Nanobody design against a Daphnia peptidylprolyl isomerase

The target is a peptidylprolyl isomerase from Daphnia: MKNFFKLPFALLFLLIAVKAQEQQLIIEVLYLPTDCPIKSQNLDILTTDYTGTLENGTVFDSSVGGEPFSFTLGVGEVIKGWDMGLLDMCVTERRKLTIPPSLAYGEQGTSDGVIPPNATIIFDVELLGINRP

The starting binder is a nanobody, numbered sequentially along its chain: EVQLVESGGGVVQPGGSLRLSCVASRIVAILSDMAWYRQTPGNQRDWLATISSDGTTNYADSVKGRFTVSRDNAKNTVYLQMNSLRPEDTALYYCRDLWFDYWGQGTLVTVSS

Backbone model:
């Protein structure tokens, strides 16, 4: 009654804890190219166009119509939802990322109040290029 | 390209105080270890203070005890509280992201004698 029953209950508690901790990052592919010779991986320099919105549709940031945004994937240069959500992505692919507060700006939000406390945020991201050093 | 944006500069009398703020131009960018610098015309930028992502601070002797660097990581913002300001503190003040080498355009502080 000890090890066998403990394992199933430990797995159940782990799954519940994992869900509660992560609060789901949702990745929706809006456009996937037919030709994808290279996919993004950690340490790639990604160049993106994006629009970020609150759940109510308010745009809080966008690169569209201005300079694209480039960053190194997987090193904490950006919020965790981006490091997780832009992995394994083709050039020209577009994704909608629904990012829970735990992977974005948390309970406090941003200092200017543009992102309120405990906000889920949404990004439409197009991958424009990969530079692999 | 990420730029840093400083704010809070202005004109203040000697003995006065100002609080500078520093944010990233792209909301998704996360500030790393950060530093404050200042520059007067014809001179190179002088280091003033550093704050690590964990909140550990270091100061130049010229400002120790008068200036305090702080951060709010949840708000992705770094501050420079400047107290007991003197005319020689008149300068253009910059923040710098040390890991990714981003700079701001600076904010002007003028201490009128």
């Amino acid at each position: 009654m000890k090890n066998f029953f403990k394992l199933p209950f430990a797995l159940l508690f782990l799954l519940i804890a994992v869900k509660a901790q992560e609060q789901q990052l949702i990745i929706e592919v809006l456009y996937l190219p037919t030709d994808c010779p290279i996919k993004s991986q950690n340490l790639d320099i990604l160049t993106t166009d994006y629009t970020g919105t609150l759940e109510n549709g308010t745009v809080f940031d966008s690169s569209v119509g201005g300079e694209p945004f480039s960053f190194t994937l997987g090193v904490g240069e950006v919020i965790k939802g981006w490091d997780m959500g832009l992995l394994d992505m083709c050039v020209t692919e577009r994704r909608k990322l629904t990012i829970p507060p735990s992977l974005a700006y948390g309970e406090q939000g941003t200092s200017d109040g543009v992102i309120p406390p405990n906000a889920t945020i949404i990004f439409d991201v197009e991958l424009l290029g990969i530079n692999r050093p | 390209e990420v730029q840093l944006v400083e704010s809070g500069g202005g004109v203040v009398q000697p003995g006065g105080s100002l609080r500078l703020s520093c944010v990233a131009s792209r909301i998704v960018a996360i500030l790393s270890d950060m530093a404050w610098y200042r520059q007067t015309p014809g001179n190179q930028r002088d280091w003033l203070a550093t704050i690590s992502s964990d909140g550990t601070t270091n100061y130049a002797d010229s400002v120790k005890g008068r200036f305090t660097v702080s951060r709010d990581n949840a708000k992705n913002t770094v501050y420079l509280q400047m107290n007991s300001l003197r005319p020689e503190d008149t300068a253009l003040y910059y923040c710098r992201d040390l890991w990714f080498d981003y700079w701001g355009q600076g904010t002007l502080v003028t201490v009128s004698s």

Every structure and outcome here is computed, and none is measured.

Q: Is the binder with V28M and A29M, both in CDR1, predicted to bind more poorly than the starting design?

A: No, it is predicted to bind better and becomes the current lead. Val28 sits against the target's Phe69, Ile79, Trp82 and Phe123. Met28 keeps these and also reaches Tyr50 and Val78, suggesting that a longer, flexible side chain fills this hydrophobic pocket better. Met29 meets the target's Phe69, whereas Ala29 only grazed Glu77 and Val78. Either substitution could contribute.

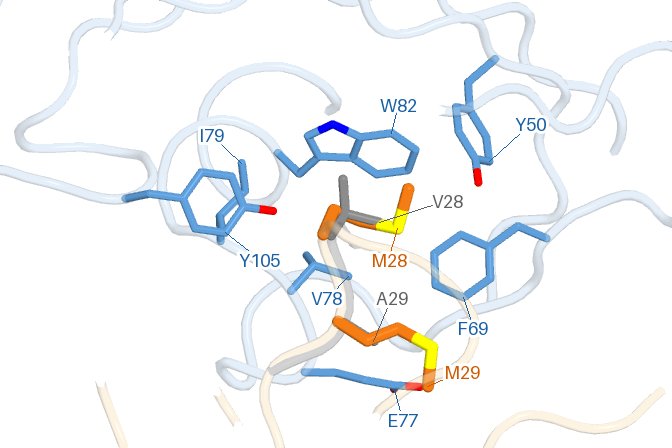
V28M and A29M near the target's Tyr50, Phe69 and Trp82, with old side chains gray, new ones orange and target residues blue. Here and below, any dashes link polar atoms that lie close in one sampled model; the text follows the consensus of the predictions, so the two can differ.

Q: Do M28V and S32N, in CDR1, affect predicted binding?

A: They seem to: modelled binding weakens. Val28 gives up the target's Tyr50 and Val78 and a backbone hydrogen bond to Tyr105. Position 32 makes no lasting contact with either side chain, so the emptier pocket is the likelier cause.

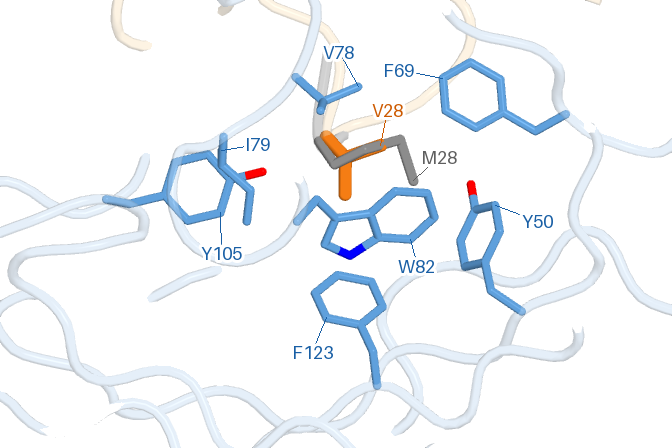
M28V beside the target's Tyr50, Val78, Trp82 and Phe123.

Q: With R26A and I27L in CDR1 and Y102I in CDR3, would the binder be expected to hold on more firmly?

A: No, far less firmly in the prediction, which finds no reliable placement. In the current lead, Arg26 hydrogen-bonds to the target's Tyr50 and Glu67 backbone, Ile27 rests against Phe60, Asp61 and Ile115, and Tyr102 hydrogen-bonds to Glu77. Alanine and isoleucine cannot make those side-chain bonds, but the blame cannot be divided.

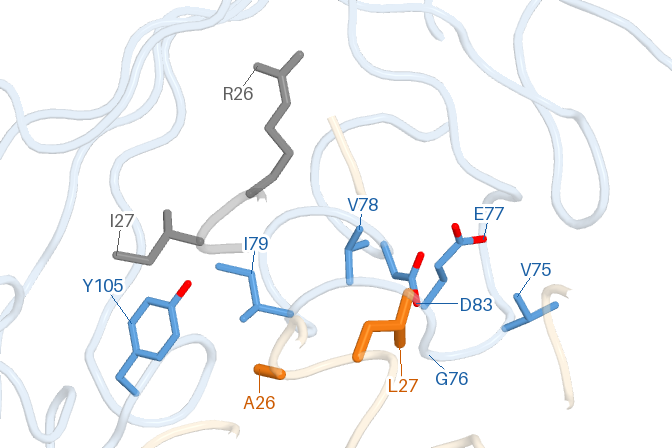
I27L and R26A laid onto the earlier pose, with the target's Glu77, Ile79 and Tyr105.

Q: How does the M28F, M29G variant compare with the current lead in predicted affinity?

A: It falls far short, with no dependable bound structure. A rigid ring may not fit the pocket that Met28 fills, while glycine removes the side chain touching the target's Phe69 and may loosen CDR1.

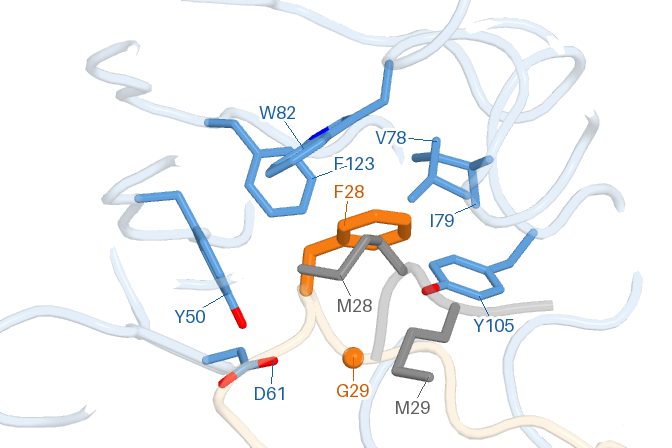
M28F and M29G with the target's Tyr50, Ile79, Trp82 and Phe123.

Q: What do I30F, in CDR1, and Y102Q do to the modelled interaction?

A: They loosen it greatly, leaving the binder's position uncertain. Ile30 lies along the target's Glu77, Val78 and Ile79, with a backbone-to-backbone hydrogen bond to Glu77. Phenylalanine may suit this loop poorly, or losing Tyr102 may be the problem.

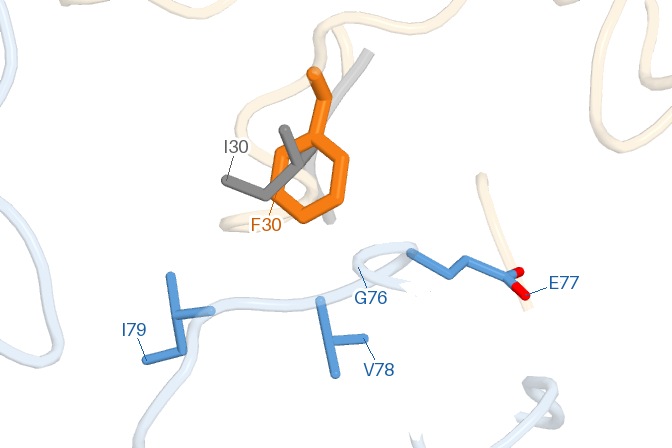
I30F laid onto the earlier pose, beside the target's Glu77, Val78 and Ile79.

Q: Is the variant with I30L and the CDR3 substitution F100K predicted to be a poorer binder?

A: No, it is predicted to be far better and becomes the current lead. Leu30 keeps the contacts of Ile30. Phe100 lay against the target's Val75 and Glu77, whereas Lys100 forms a salt bridge with Glu77 and a hydrogen bond to the Ser70 backbone. Pairing opposite charges plausibly helps, though neither substitution is tested alone. The binder's framework Asn76 also gains a hydrogen bond to the target's Tyr105, while Tyr102 loses its bond to Glu77.

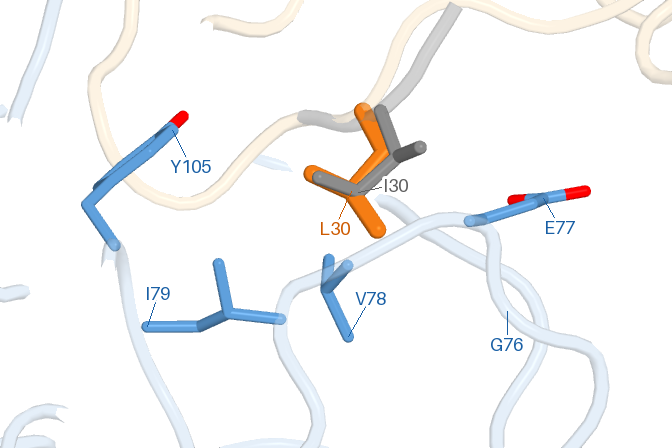
I30L beside the target's Glu77, Val78 and Ile79.

Q: Do M29Y, S53T in CDR2 and W99S in CDR3 affect predicted binding?

A: They seem to: modelled binding improves, and all three are carried forward. Tyr29 touches the target's Phe69 as Met29 did, and positions 53 and 99 have no consistent contact before or after. The binder's framework Thr77 newly meets the target's Ser111, but the contacts do not clearly explain the gain.

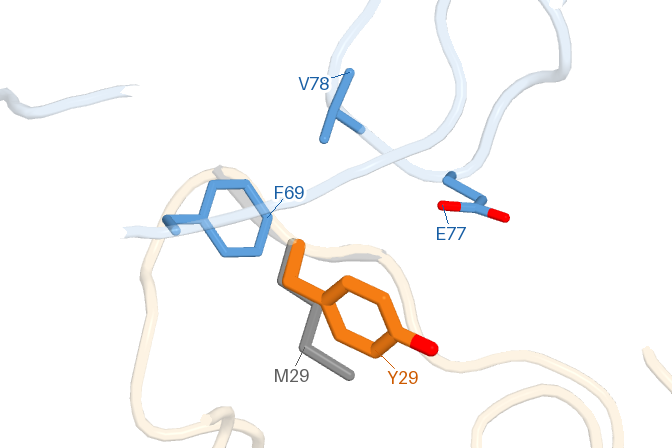
M29Y with the target's Phe69, Glu77 and Val78.

Q: With I27M and Y29R, would the binder be expected to hold on more firmly?

A: No, far less firmly, with no trustworthy complex predicted. Methionine lacks the branching of Ile27, which fits against the target's Phe60 and Ile115, and arginine brings positive charge in place of the ring beside Phe69. Either could unsettle CDR1.

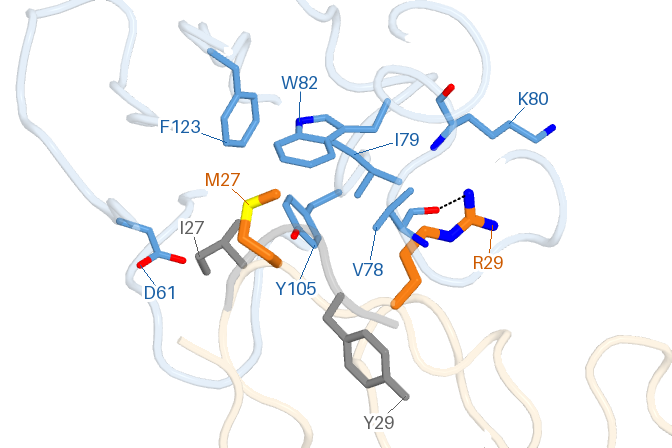
I27M and Y29R with the target's Asp61, Ile79, Trp82 and Tyr105.

Q: How does the Y29W, L30V variant compare with the current lead in predicted affinity?

A: It falls short. Trp29 keeps the target's Phe69 and adds Glu77, and Val30 touches the same residues as Leu30. The contacts leave the decline unexplained, although the shorter valine may fit less snugly.

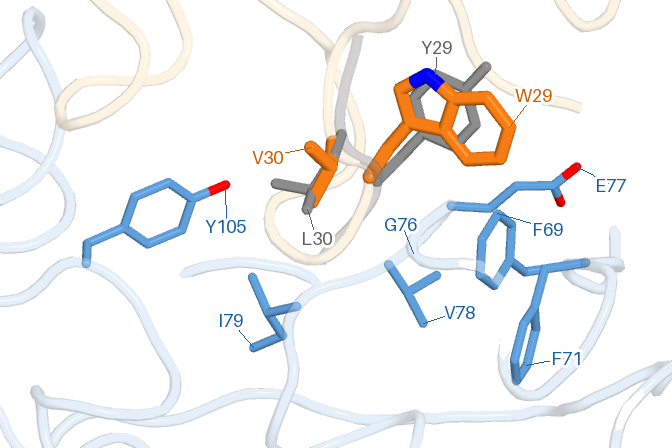
L30V and Y29W near the target's Phe69, Glu77, Val78 and Ile79.

Q: What do Y29I and L30I do to the modelled interaction?

A: They loosen it sharply, and no convincing placement emerges. Earlier leads accommodated Ile30 along the target's Glu77 to Ile79, so suspicion falls on Ile29, replacing the ring against Phe69, or on the combination.

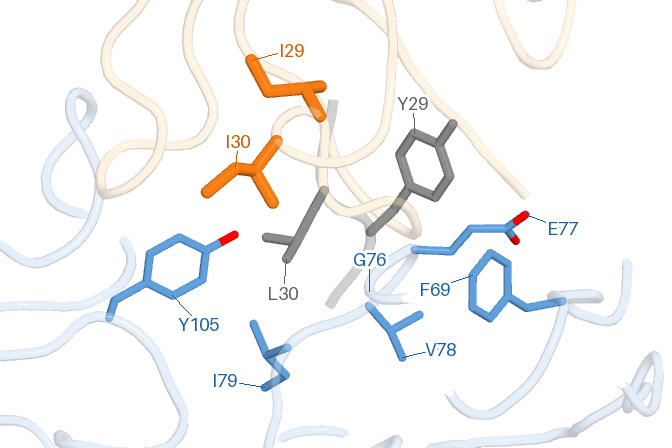
L30I and Y29I laid onto the earlier pose, near the target's Phe69, Glu77 and Ile79.

Q: Is the Y29Q, Y102H variant predicted to be a poorer binder than the current lead?

A: Yes, a far poorer one in the model. Gln29 still meets the target's Phe69, while His102 loses the faint touch of Tyr102 on Ser70. The binder's Lys75 leaves the target's Gln108, and Asn76 loses its bond to Tyr105, so the harm may be indirect.

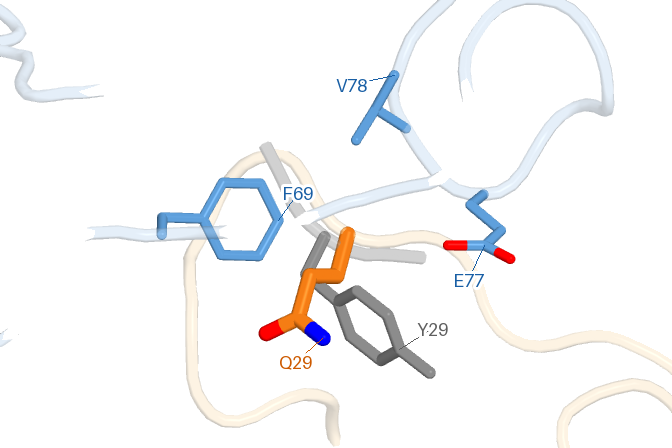
Y29Q with the target's Phe69, Glu77 and Val78.

Q: Do L30Y and Y102N affect predicted binding?

A: They seem to: modelled binding weakens greatly. Tyr30 retains the contacts of Leu30, and Asn102 makes no stable contact. Despite gains elsewhere, the framework again loses contacts with the target's Gln108 and its bond to Tyr105. Both this variant and the previous one replace Tyr102, which may therefore help position the binder.

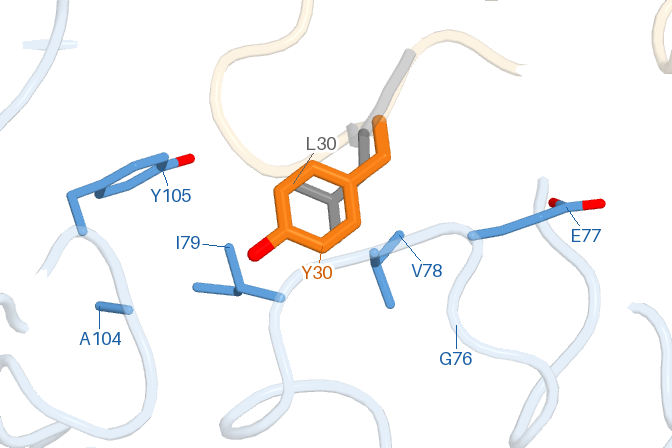
L30Y beside the target's Glu77, Val78, Ile79 and Tyr105.

Q: With R26F, Y29F and Y102W, would the binder be expected to hold on more firmly?

A: No, far less firmly in the prediction, which cannot place it reliably. Phenylalanine cannot reproduce the side-chain hydrogen bonding of Arg26, which engages the target's Tyr50 and Glu67. Losing the Tyr29 hydroxyl or enlarging residue 102 may also matter.

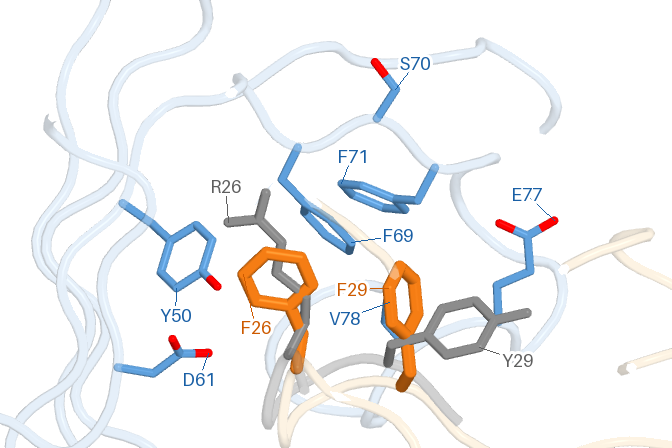
R26F and Y29F with the target's Tyr50, Asp61 and Phe69.

Q: How does the I27L, Y29K variant compare with the current lead in predicted affinity?

A: It falls far short, without a credible bound structure. As with I27M and Y29R, position 27 loses its branch next to the backbone while position 29 turns positive. The fit against the target's Phe60 and Ile115 may suffer, but the two effects cannot be separated.

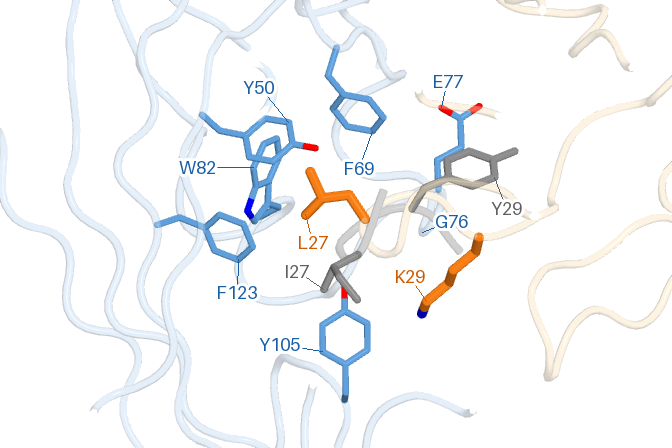
I27L and Y29K with the target's Tyr50, Phe69, Trp82 and Tyr105.

Q: What do I27V, Y29E and the CDR2 substitution D54E do to the modelled interaction?

A: They tighten it, and the variant becomes the current lead. Val27, branched like isoleucine, keeps the target's Phe60 and Ile115 and now rests against Tyr105, though its backbone bond to Asp61 goes. Glu29 still touches the target's Phe69, so a ring is not essential there. Position 54 makes no regular contact either way, and no single substitution can be credited.

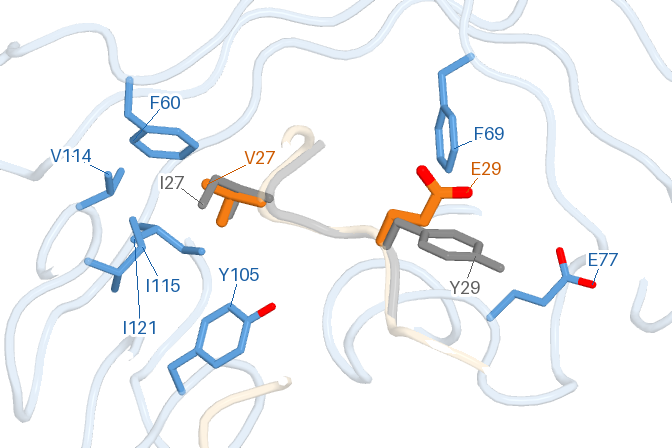
I27V and Y29E with the target's Phe60, Phe69, Tyr105 and Ile115.

Q: Which design is best overall?

A: This last variant, predicted to bind far better than the start. It carries I27V, V28M, A29E, I30L, S53T, D54E, W99S and F100K: EVQLVESGGGVVQPGGSLRLSCVASRVMELLSDMAWYRQTPGNQRDWLATISTEGTTNYADSVKGRFTVSRDNAKNTVYLQMNSLRPEDTALYYCRDLSKDYWGQGTLVTVSS

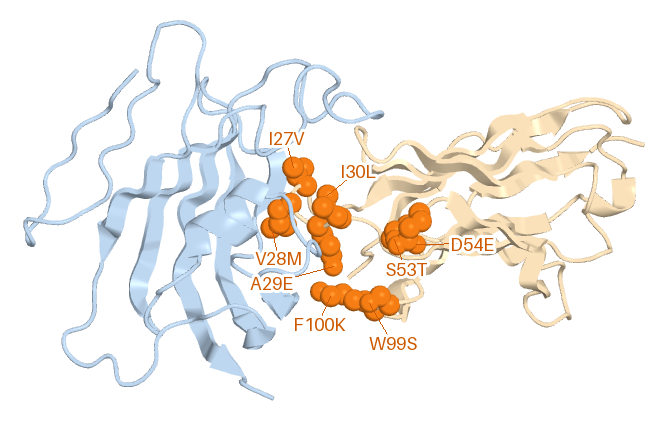
The final complex, with the target pale blue, the binder pale orange and side chains that differ from the start as orange spheres.

Q: What does this target want from a binder?

A: The predictions favor an interface carried by CDR1: Arg26 bonding to the target's Tyr50 and Glu67, valine or isoleucine at 27 against Phe60 and Ile115, flexible Met28 in the pocket around Trp82, and Leu30 along Glu77 to Ile79. Position 29, beside the target's Phe69, accepts methionine, tyrosine or glutamate. They also favor Lys100 opposite the target's Glu77, and binder residues 74 to 77 held against the target's Tyr105, Gln108 and Ser111.

They disfavor replacing Arg26 or Tyr102, leucine or methionine at 27, valine or phenylalanine at 28, aromatic rings at 30, and glycine, isoleucine or positive charge at 29. These warnings remain inferences, since every variant combines substitutions.